# Reading a Minibinder Interface on a FAS1 Domain, One Substitution at a Time

The target is a bacterial FAS1 domain-containing protein, and the binder is an 84-residue minibinder built mainly from two long helices.

Target sequence: MFAQISTTTQRLKRTLMLATAAVAFAAMPALAHEHGGKKDIVDTAVAAGQFNTLVTAVTAAGLAETLKGEGPFTVFAPNDAAFAKVPKADLDALLADKEKLTAVLTYHVVPGKLMAADLAGKTSLKTVQGGELMLDTSNGVTVDGAKVISADIETSNGVIHVIDSVVLPK

Starting binder sequence: SEEEKEEERKENEKIKAPLYRPLTRLIMQETILEELIRELESEDDANEEEVQEVLRTLKRMLYYVQRDIKLVRELIRYYIRLNQ

Folding the sequences together gives this model.
Amino acid sequence: MFAQISTTTQRLKRTLMLATAAVAFAAMPALAHEHGGKKDIVDTAVAAGQFNTLVTAVTAAGLAETLKGEGPFTVFAPNDAAFAKVPKADLDALLADKEKLTAVLTYHVVPGKLMAADLAGKTSLKTVQGGELMLDTSNGVTVDGAKVISADIETSNGVIHVIDSVVLPK
Amino acid sequence: SEEEKEEERKENEKIKAPLYRPLTRLIMQETILEELIRELESEDDANEEEVQEVLRTLKRMLYYVQRDIKLVRELIRYYIRLNQ
């Protein structure tokens, strides 16, 4: 008797508990955030010295304060070599259109702290922009075909994964 | 003036930045709810009425989360357009 009732009822109780906790999470105070000695995503990207175009774009879009704020965020960060693959006219046009620039930049941002190990078993990631990045973890990690070339750069408010090309929302 | 434009840009960033906090939380809630629904729908007992009641509850929660995501995104887009 106990084993039969316990199996289905326990699964349903666990499921409702997790759902309720997920929804109630929005009321959680920000005091759980720790900053011991680590730089945030923006300052980490600046210090690395290979994300100059990304930092310029983030600043132009007015997203610097957002990405320095509470996370956790996972950022798929194109380095300067990745941006160099974008035709100059296309990059200039993007930087001149703040709505489109914001959409492209927030498409590189996923809510939550997702280390490379956390990506296993996932086929897509929901972005802040609203579209989904398509994952392939079968031979290294790619997101929308962009190769993750350096993973798991931990920051005070998230994780940076370096990618070798810019990804665009659909 | 350039000073007025800079002050307006800083003010709009202060409004927009707090909107991304609830947006990221809502997206995380959506992800968790979708995973829980998928898990229940994949089990052999998915057609039992007790499981279906929980699925209906989860799908209702998901609907309101998705509605709120849409509303917050529309508000963010509004403030972006004010700066253009």
């Amino acid at each position: 008797m106990f084993a039969q009732i316990s199996t289905t009822t326990q699964r349903l109780k666990r499921t409702l508990m997790l759902a309720t906790a997920a929804v109630a999470f929005a009321a959680m105070p920000a005091l759980a955030h720790e900053h011991g000695g680590k730089k945030d995503i923006v300052d980490t990207a600046v210090a690395a010295g290979q994300f100059n175009t990304l930092v310029t774009a983030v600043t132009a879009a007015g997203l610097a304060e957002t990405l320095k704020g509470e996370g956790p965020f996972t950022v798929f960060a194109p380095n300067d070599a990745a941006f160099a693959k974008v035709p100059k006219a296309d990059l200039d046009a993007l930087l001149a259109d703040k709505e489109k620039l914001t959409a492209v930049l927030t498409y590189h941002v996923v809510p939550g702290k997702l280390m490379a190990a956390d990506l296993a078993g996932k086929t897509s990631l929901k972005t802040v922009q609203g579209g989904e990045l398509m994952l392939d973890t079968s031979n290294g990690v790619t997101v929308d075909g962009a190769k993750v070339i350096s993973a798991d750069i931990e920051t005070s408010n998230g994780v940076i994964h370096v990618i070798d090309s810019v990804v665009l929302p659909k | 003036s350039e000073e007025e434009k800079e002050e307006e840009r800083k003010e709009n960033e202060k409004i927009k930045a707090p909107l991304y906090r609830p947006l990221t939380r809502l997206i995380m809630q959506e992800t968790i709810l979708e995973e829980l629904i998928r898990e229940l729908e994949s089990e052999d007992d998915a057609n039992e009425e007790e499981v279906q009641e929980v699925l209906r509850t989860l799908k209702r929660m998901l609907y309101y989360v998705q509605r709120d995501i849409k509303l917050v995104r529309e508000l963010i887009r509004y403030y972006i357009r004010l700066n253009q």

FAS1 domains are a widespread fold often linked to cell adhesion. The site on this one is chemically mixed. Target residues Leu63, Phe73, Pro111 and Val128 offer nonpolar surface. Acidic Glu65, Glu70, Asp97 and Glu99 lie among them, along with basic Lys98 and Lys126. The strand residues around Thr127 also expose backbone that can hydrogen-bond.

In the starting model, binder helix 1 supplies most of the contacts. Tyr20, Thr24, Ile27 and Met28 cover nonpolar surface, while Arg21, Arg25, Glu30 and Glu34 pair with target charges. Helix 2 adds Arg73, Arg77, Ile80 and Arg81, and Gln84 sits at the chain's end.

Both the structures and the verdicts on binding here come from prediction; none of them has been measured. Each candidate is compared with the working design, the best one so far.

## E39F

This candidate replaces the acidic Glu39, on helix 1, with the aromatic Phe. The substitution is predicted to be neutral, and the working design stays as it is. Glu39 only grazes the target's Arg14, and Phe39 finds no steady partner. The binder also shifts in the model, and Gln29 and Ile32 lose contacts with the target's Ala22. Little rested on this side chain, which may be why little changes.

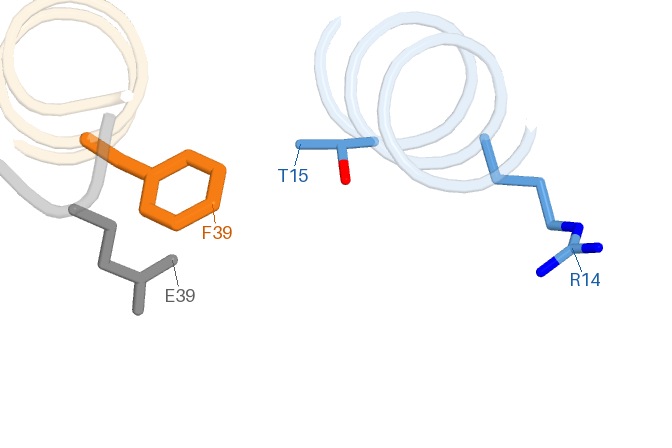
Close-up of E39F, with the old side chain in gray, the new one in orange and target residues Arg14 and Thr15 in blue. Only one of the repeated predictions is pictured each time, with dashes for its possible hydrogen bonds; the discussion ignores those that don't recur across predictions.

## E34R with Q84R

Two positions change to Arg: Glu34 on helix 1 and Gln84 at the chain's end. The pair ranks far worse and is set aside. In the working design, Glu34 forms a salt bridge with the target's Lys126, while Gln84 hydrogen-bonds to Asp97 and rests against Lys98. The variant has no reliable modelled pose, so its new contacts are unknown. One plausible problem is Arg34 bringing positive charge toward Lys126, but the two effects cannot be separated.

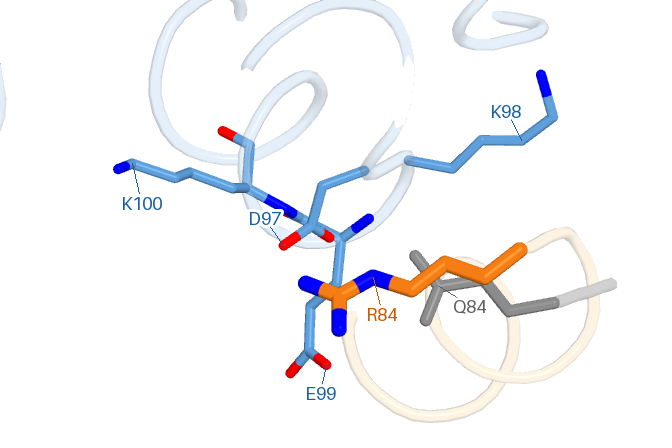
Close-up of Q84R, laid onto the earlier design's pose, with target residues Asp97, Lys98, Glu99 and Lys100.

## E34N with Q84E

The same two positions change again, Glu34 to neutral Asn and Gln84 to acidic Glu. The calculation strongly disfavors this pair too, and the working design is unchanged. Asn34 cannot supply the negative charge that pairs with the target's Lys126, and Glu84 would sit near acidic Asp97. Either could contribute. Again the model gives no dependable pose, so the share of each stays open.

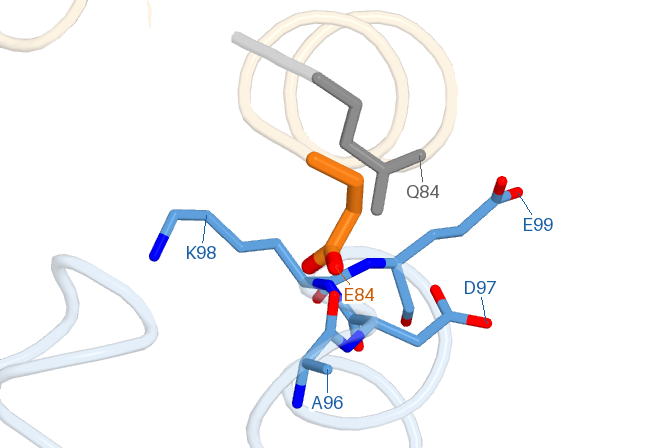
Close-up of Q84E, laid onto the earlier design's pose, with target residues Ala96, Asp97, Lys98 and Glu99.

## I80H

Here Ile80, on helix 2, becomes His. The substitution is predicted to be strongly deleterious and is not kept. Ile80 lies against the target's Glu99 and Thr102. His is more polar and has a different shape, so it probably fills this place less well. No trustworthy pose emerges for the variant, which leaves its actual contacts unknown.

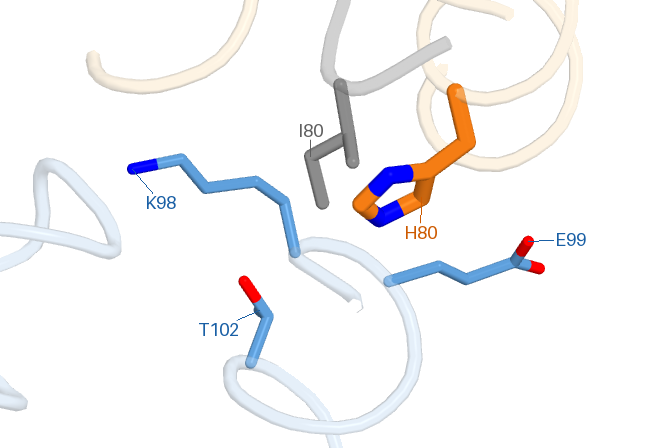
Close-up of I80H, with target residues Lys98, Glu99 and Thr102.

## M28L

Met28, on helix 1, becomes Leu, a swap between two nonpolar side chains. The candidate ranks worse, so Met28 stays. Met28 touches the target's Pro111 and Gly112, whereas Leu28 keeps only Pro111. Leu's shorter reach is a likely reason. The salt bridge between binder Arg77 and target Glu99 also disappears from the model, at some distance from the change.

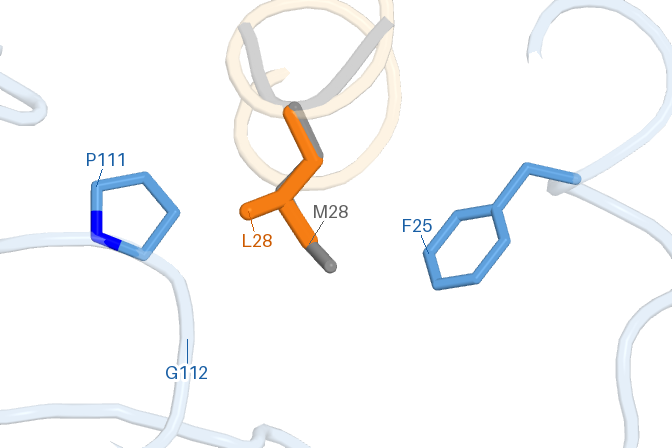
Close-up of M28L, with target residues Phe25, Pro111 and Gly112.

## E30F with R81H

Glu30 on helix 1 becomes Phe, and Arg81 on helix 2 becomes His. Together they are computed to be highly unfavorable, and neither is carried forward. Both original side chains form salt bridges, Glu30 with the target's Lys126 and Arg81 with its Glu99. Phe cannot replace the first, and His is a weaker candidate for the second because it is often uncharged. The pose is unreliable, and the pair does not show which loss matters more.

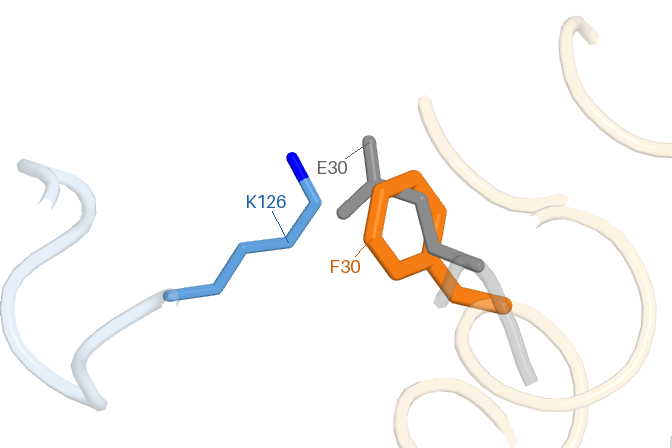
Close-up of E30F, laid onto the earlier design's pose, with target residue Lys126.

## T31N with E74R

Thr31 on helix 1 becomes Asn, and Glu74 on helix 2 becomes Arg. This pair is predicted to be beneficial, and both substitutions enter the working design. The contacts do not explain why. Residue 31 brushes the target's Lys126 before and after, and residue 74 has no steady target contact in either form. Elsewhere, Gln84 gains contact with Glu99, while Gln29, Leu33 and Glu35 each lose a contact.

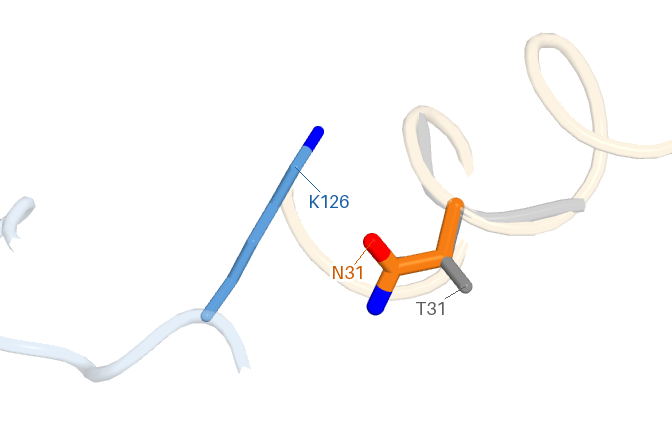
Close-up of T31N, with target residue Lys126.

## R21Y with R25M

Two Arg residues on helix 1 change, Arg21 to Tyr and Arg25 to Met. The modelled interface deteriorates, and the working design keeps both Arg residues. Each of them forms a salt bridge with the target's Glu70, and Arg25 also hydrogen-bonds to the backbone of Ala26 and Met28. Tyr21 merely skims Ala30, Glu70 and Gly71, while Met25 settles on Phe25. The new nonpolar contact apparently does not repay the lost polar ones, though the pair hides each position's share.

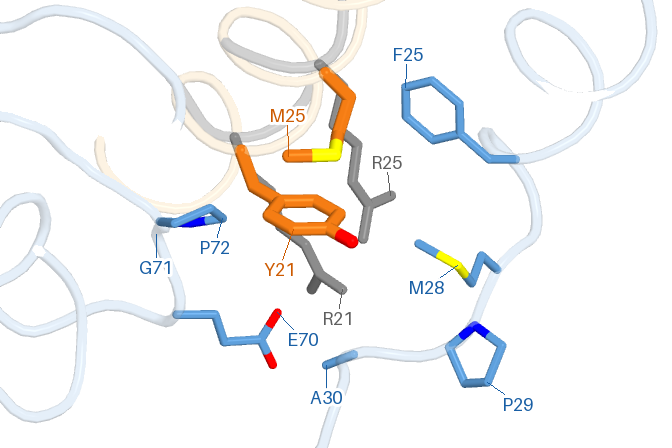
Close-up of R25M and R21Y, with target residues Phe25, Met28, Pro29, Ala30, Glu70, Gly71 and Pro72.

## E34W

Glu34 alone becomes Trp, a large aromatic residue. It ranks far worse, and Glu34 remains. The salt bridge with the target's Lys126 is gone, and Trp34 makes no steady contact of its own. Leu33 and Leu40 gain contacts with the target's Ala19 and Leu12, without rescuing the prediction. With no second substitution to share the blame, this result ties the loss to position 34, probably through its missing negative charge.

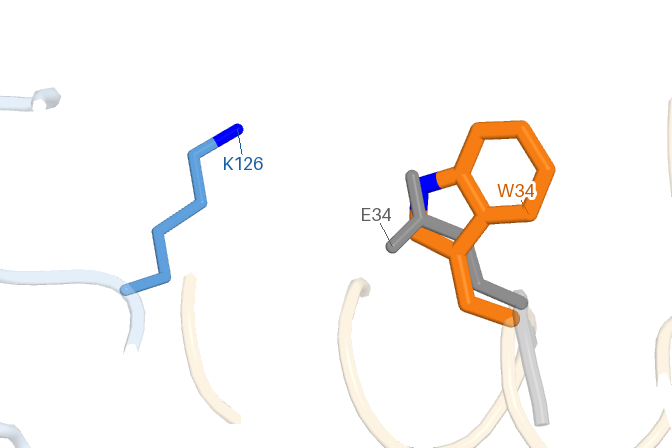
Close-up of E34W, with target residue Lys126.

## Q84E

Gln84 alone becomes Glu, similar in size but negatively charged. The calculation disfavors it, and Gln84 is retained. Gln84 hydrogen-bonds to the target's Asp97 and lies against Glu99. Glu84 instead places like charge beside both acids, and repulsion is the likely cost.

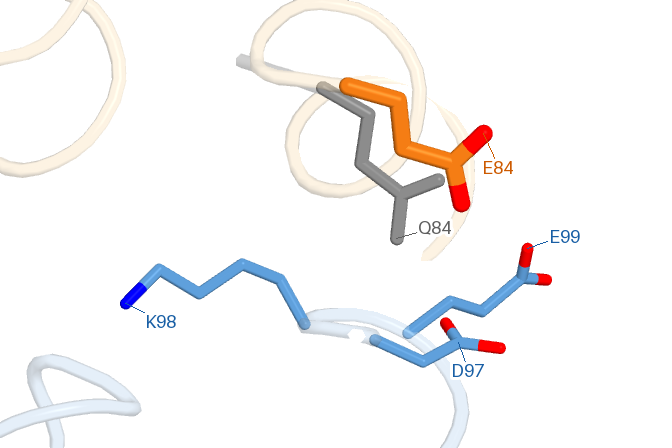
Close-up of Q84E, with target residues Asp97, Lys98 and Glu99.

## Y20Q with L33M

On helix 1, Tyr20 becomes Gln and Leu33 becomes Met. This candidate is predicted to be severely deleterious, and both originals stay. Tyr20 covers the target's Leu63, Thr66, Thr106 and Val128, while Leu33 has no steady target contact in the working design. Gln lacks the aromatic ring that spans this surface, so position 20 is the likelier source of trouble. The pairing and the unreliable pose leave that unproven.

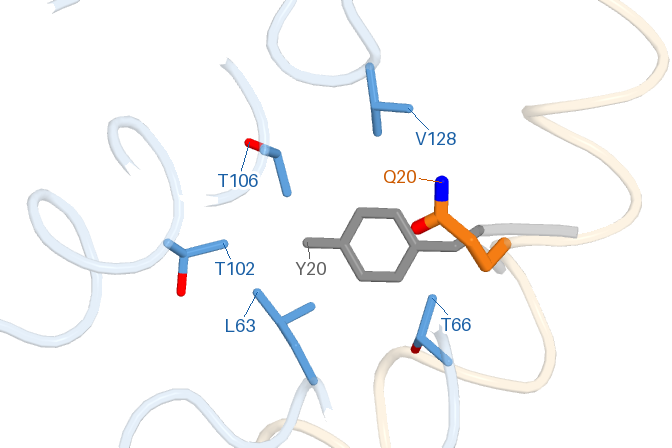
Close-up of Y20Q, laid onto the earlier design's pose, with target residues Leu63, Thr66, Thr102, Thr106 and Val128.

## P18T with R21Q

Pro18 becomes Thr and Arg21 becomes Gln, both on helix 1. The modelled interface improves, and the two substitutions join the working design. Arg21 gives up its salt bridge with the target's Glu70, but Gln21 still rests against that residue. Residue 18 touches nothing steadily in either form. Thr may suit a helix better than Pro, which tends to disrupt one, but the pair does not reveal which change helps.

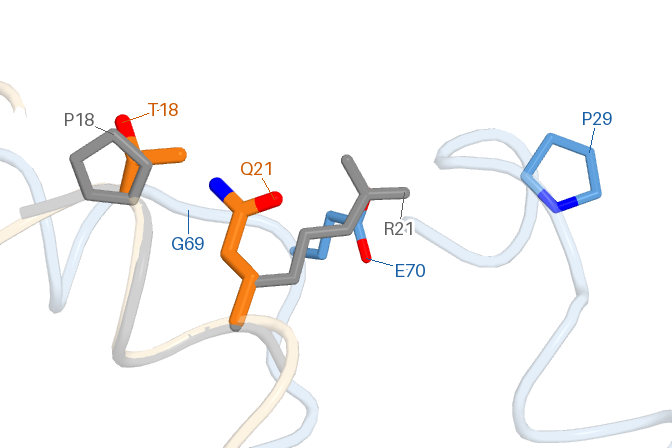
Close-up of R21Q and P18T, with target residues Pro29, Gly69 and Glu70.

## T24V

Thr24, on helix 1, becomes Val, which is nearly the same size but lacks the hydroxyl. It is computed to be favorable, and Val24 is carried forward. Both side chains lie against the target's Phe73 and Pro111. A wholly nonpolar side chain probably suits these nonpolar neighbors better. Nearby, Ala17 also gains contacts with Glu65 and Thr66.

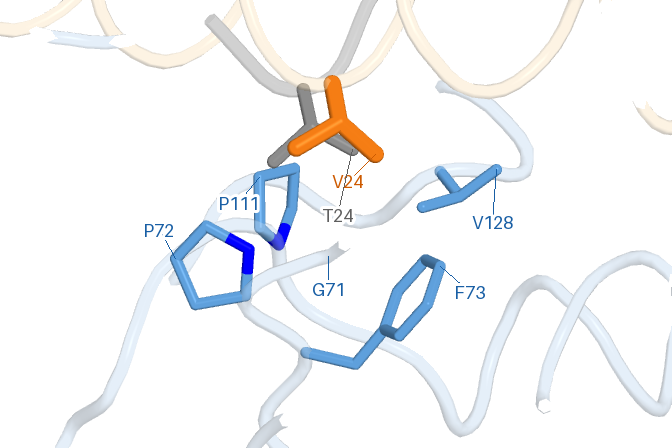
Close-up of T24V, with target residues Gly71, Pro72, Phe73, Pro111 and Val128.

## E8I with K70R

Glu8 on helix 1 becomes Ile, and Lys70 on helix 2 becomes Arg. The calculation sees essentially no difference, and the working design stands. None of the four side chains has a steady target contact, which fits the flat result. The only listed change is a contact between binder Leu36 and target Leu18.

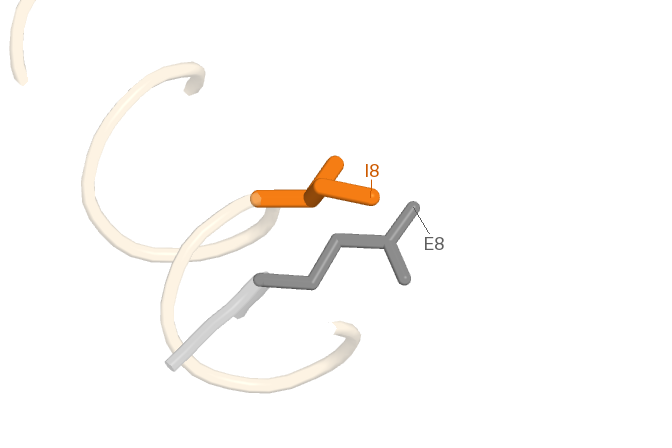
Close-up of E8I, where no target residue is close enough to be drawn.

## R25Q with E30F

Arg25 becomes Gln and Glu30 becomes Phe, both on helix 1. The pair ranks worse, and neither is adopted. Arg25 now only grazes the target's Met28 and Pro29, and Gln25 moves onto Phe25. Phe30 still touches Lys126, as Glu30 does, but without a negative charge to complement it. That loss may matter, although the change at position 25 could contribute as well.

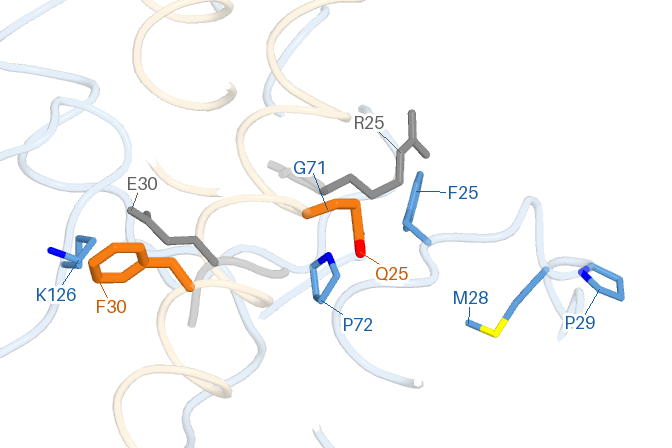
Close-up of R25Q and E30F, with target residues Phe25, Met28, Pro29, Gly71, Pro72 and Lys126.

## K14R with R73K

Lys14 on helix 1 becomes Arg, and Arg73 on helix 2 becomes Lys. Both swaps keep the positive charge, yet the pair is predicted to be deleterious and is left out. Arg73 hydrogen-bonds to the backbone of the target's Thr127 and Val128. Lys73 makes only light contact with Val128, Gln129 and Gly130, so charge alone seems a poor substitute. Residue 14 has no steady contact in either form, but binder Arg9 now sits near the like-charged Lys98, so the cause is not fully isolated.

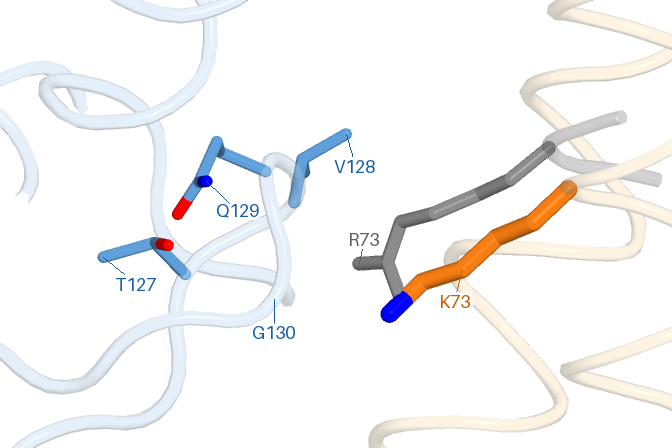
Close-up of R73K, with target residues Thr127, Val128, Gln129 and Gly130.

## The final design

The best design overall is the working design that carries T31N, E74R, P18T, R21Q and T24V. It ranks far better than the starting binder, and its modelled interface is confident. In this model, Gln21 hydrogen-bonds to the backbone of the target's Glu70 and Gly71.

Final binder sequence: SEEEKEEERKENEKIKATLYQPLVRLIMQENILEELIRELESEDDANEEEVQEVLRTLKRMLYYVQRDIKLVRRLIRYYIRLNQ

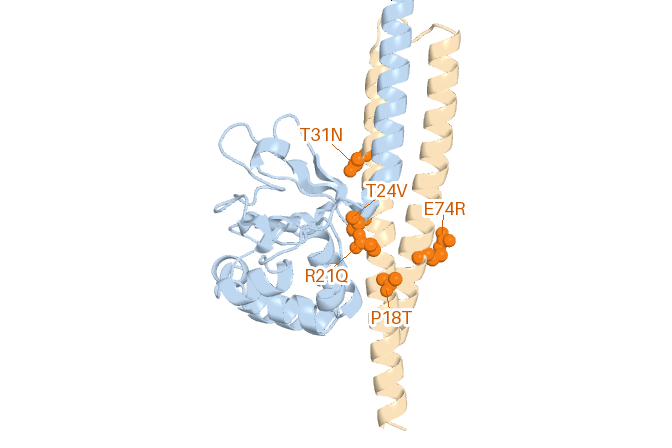
The whole final complex, with the target in pale blue, the binder in pale orange and the side chains that differ from the start as orange spheres.

## What this target wants from a binder

The predictions favor a nonpolar stripe along helix 1. Position 24 does better with Val than Thr against Phe73 and Pro111, and position 28 prefers Met to Leu beside Pro111 and Gly112. An aromatic residue at 20 looks valuable over Leu63 and Val128, though its only test came paired. On helix 2, Ile80 is favored over His.

Lys126 calls for negative charge. Every replacement tried for Glu34 ranks far worse, including Trp on its own. Phe in place of Glu30 also accompanies a decline in both of its pairs.

Near Asp97 and Glu99, a neutral Gln84 is preferred to Glu. Arg81 pairs with Glu99, and Arg73 reaches the backbone at Thr127 and Val128. Keeping both is sensible, although each was tested only alongside another change. Position 21 seems to tolerate the loss of its charge when Gln replaces Arg, but that too rests on a pair.

What to avoid, then, is acid beside Asp97, loss of acid beside Lys126, and polar side chains in the nonpolar stripe. Substitutions away from the interface are harder to read: some are neutral, while T31N with E74R helps for reasons the contacts do not show.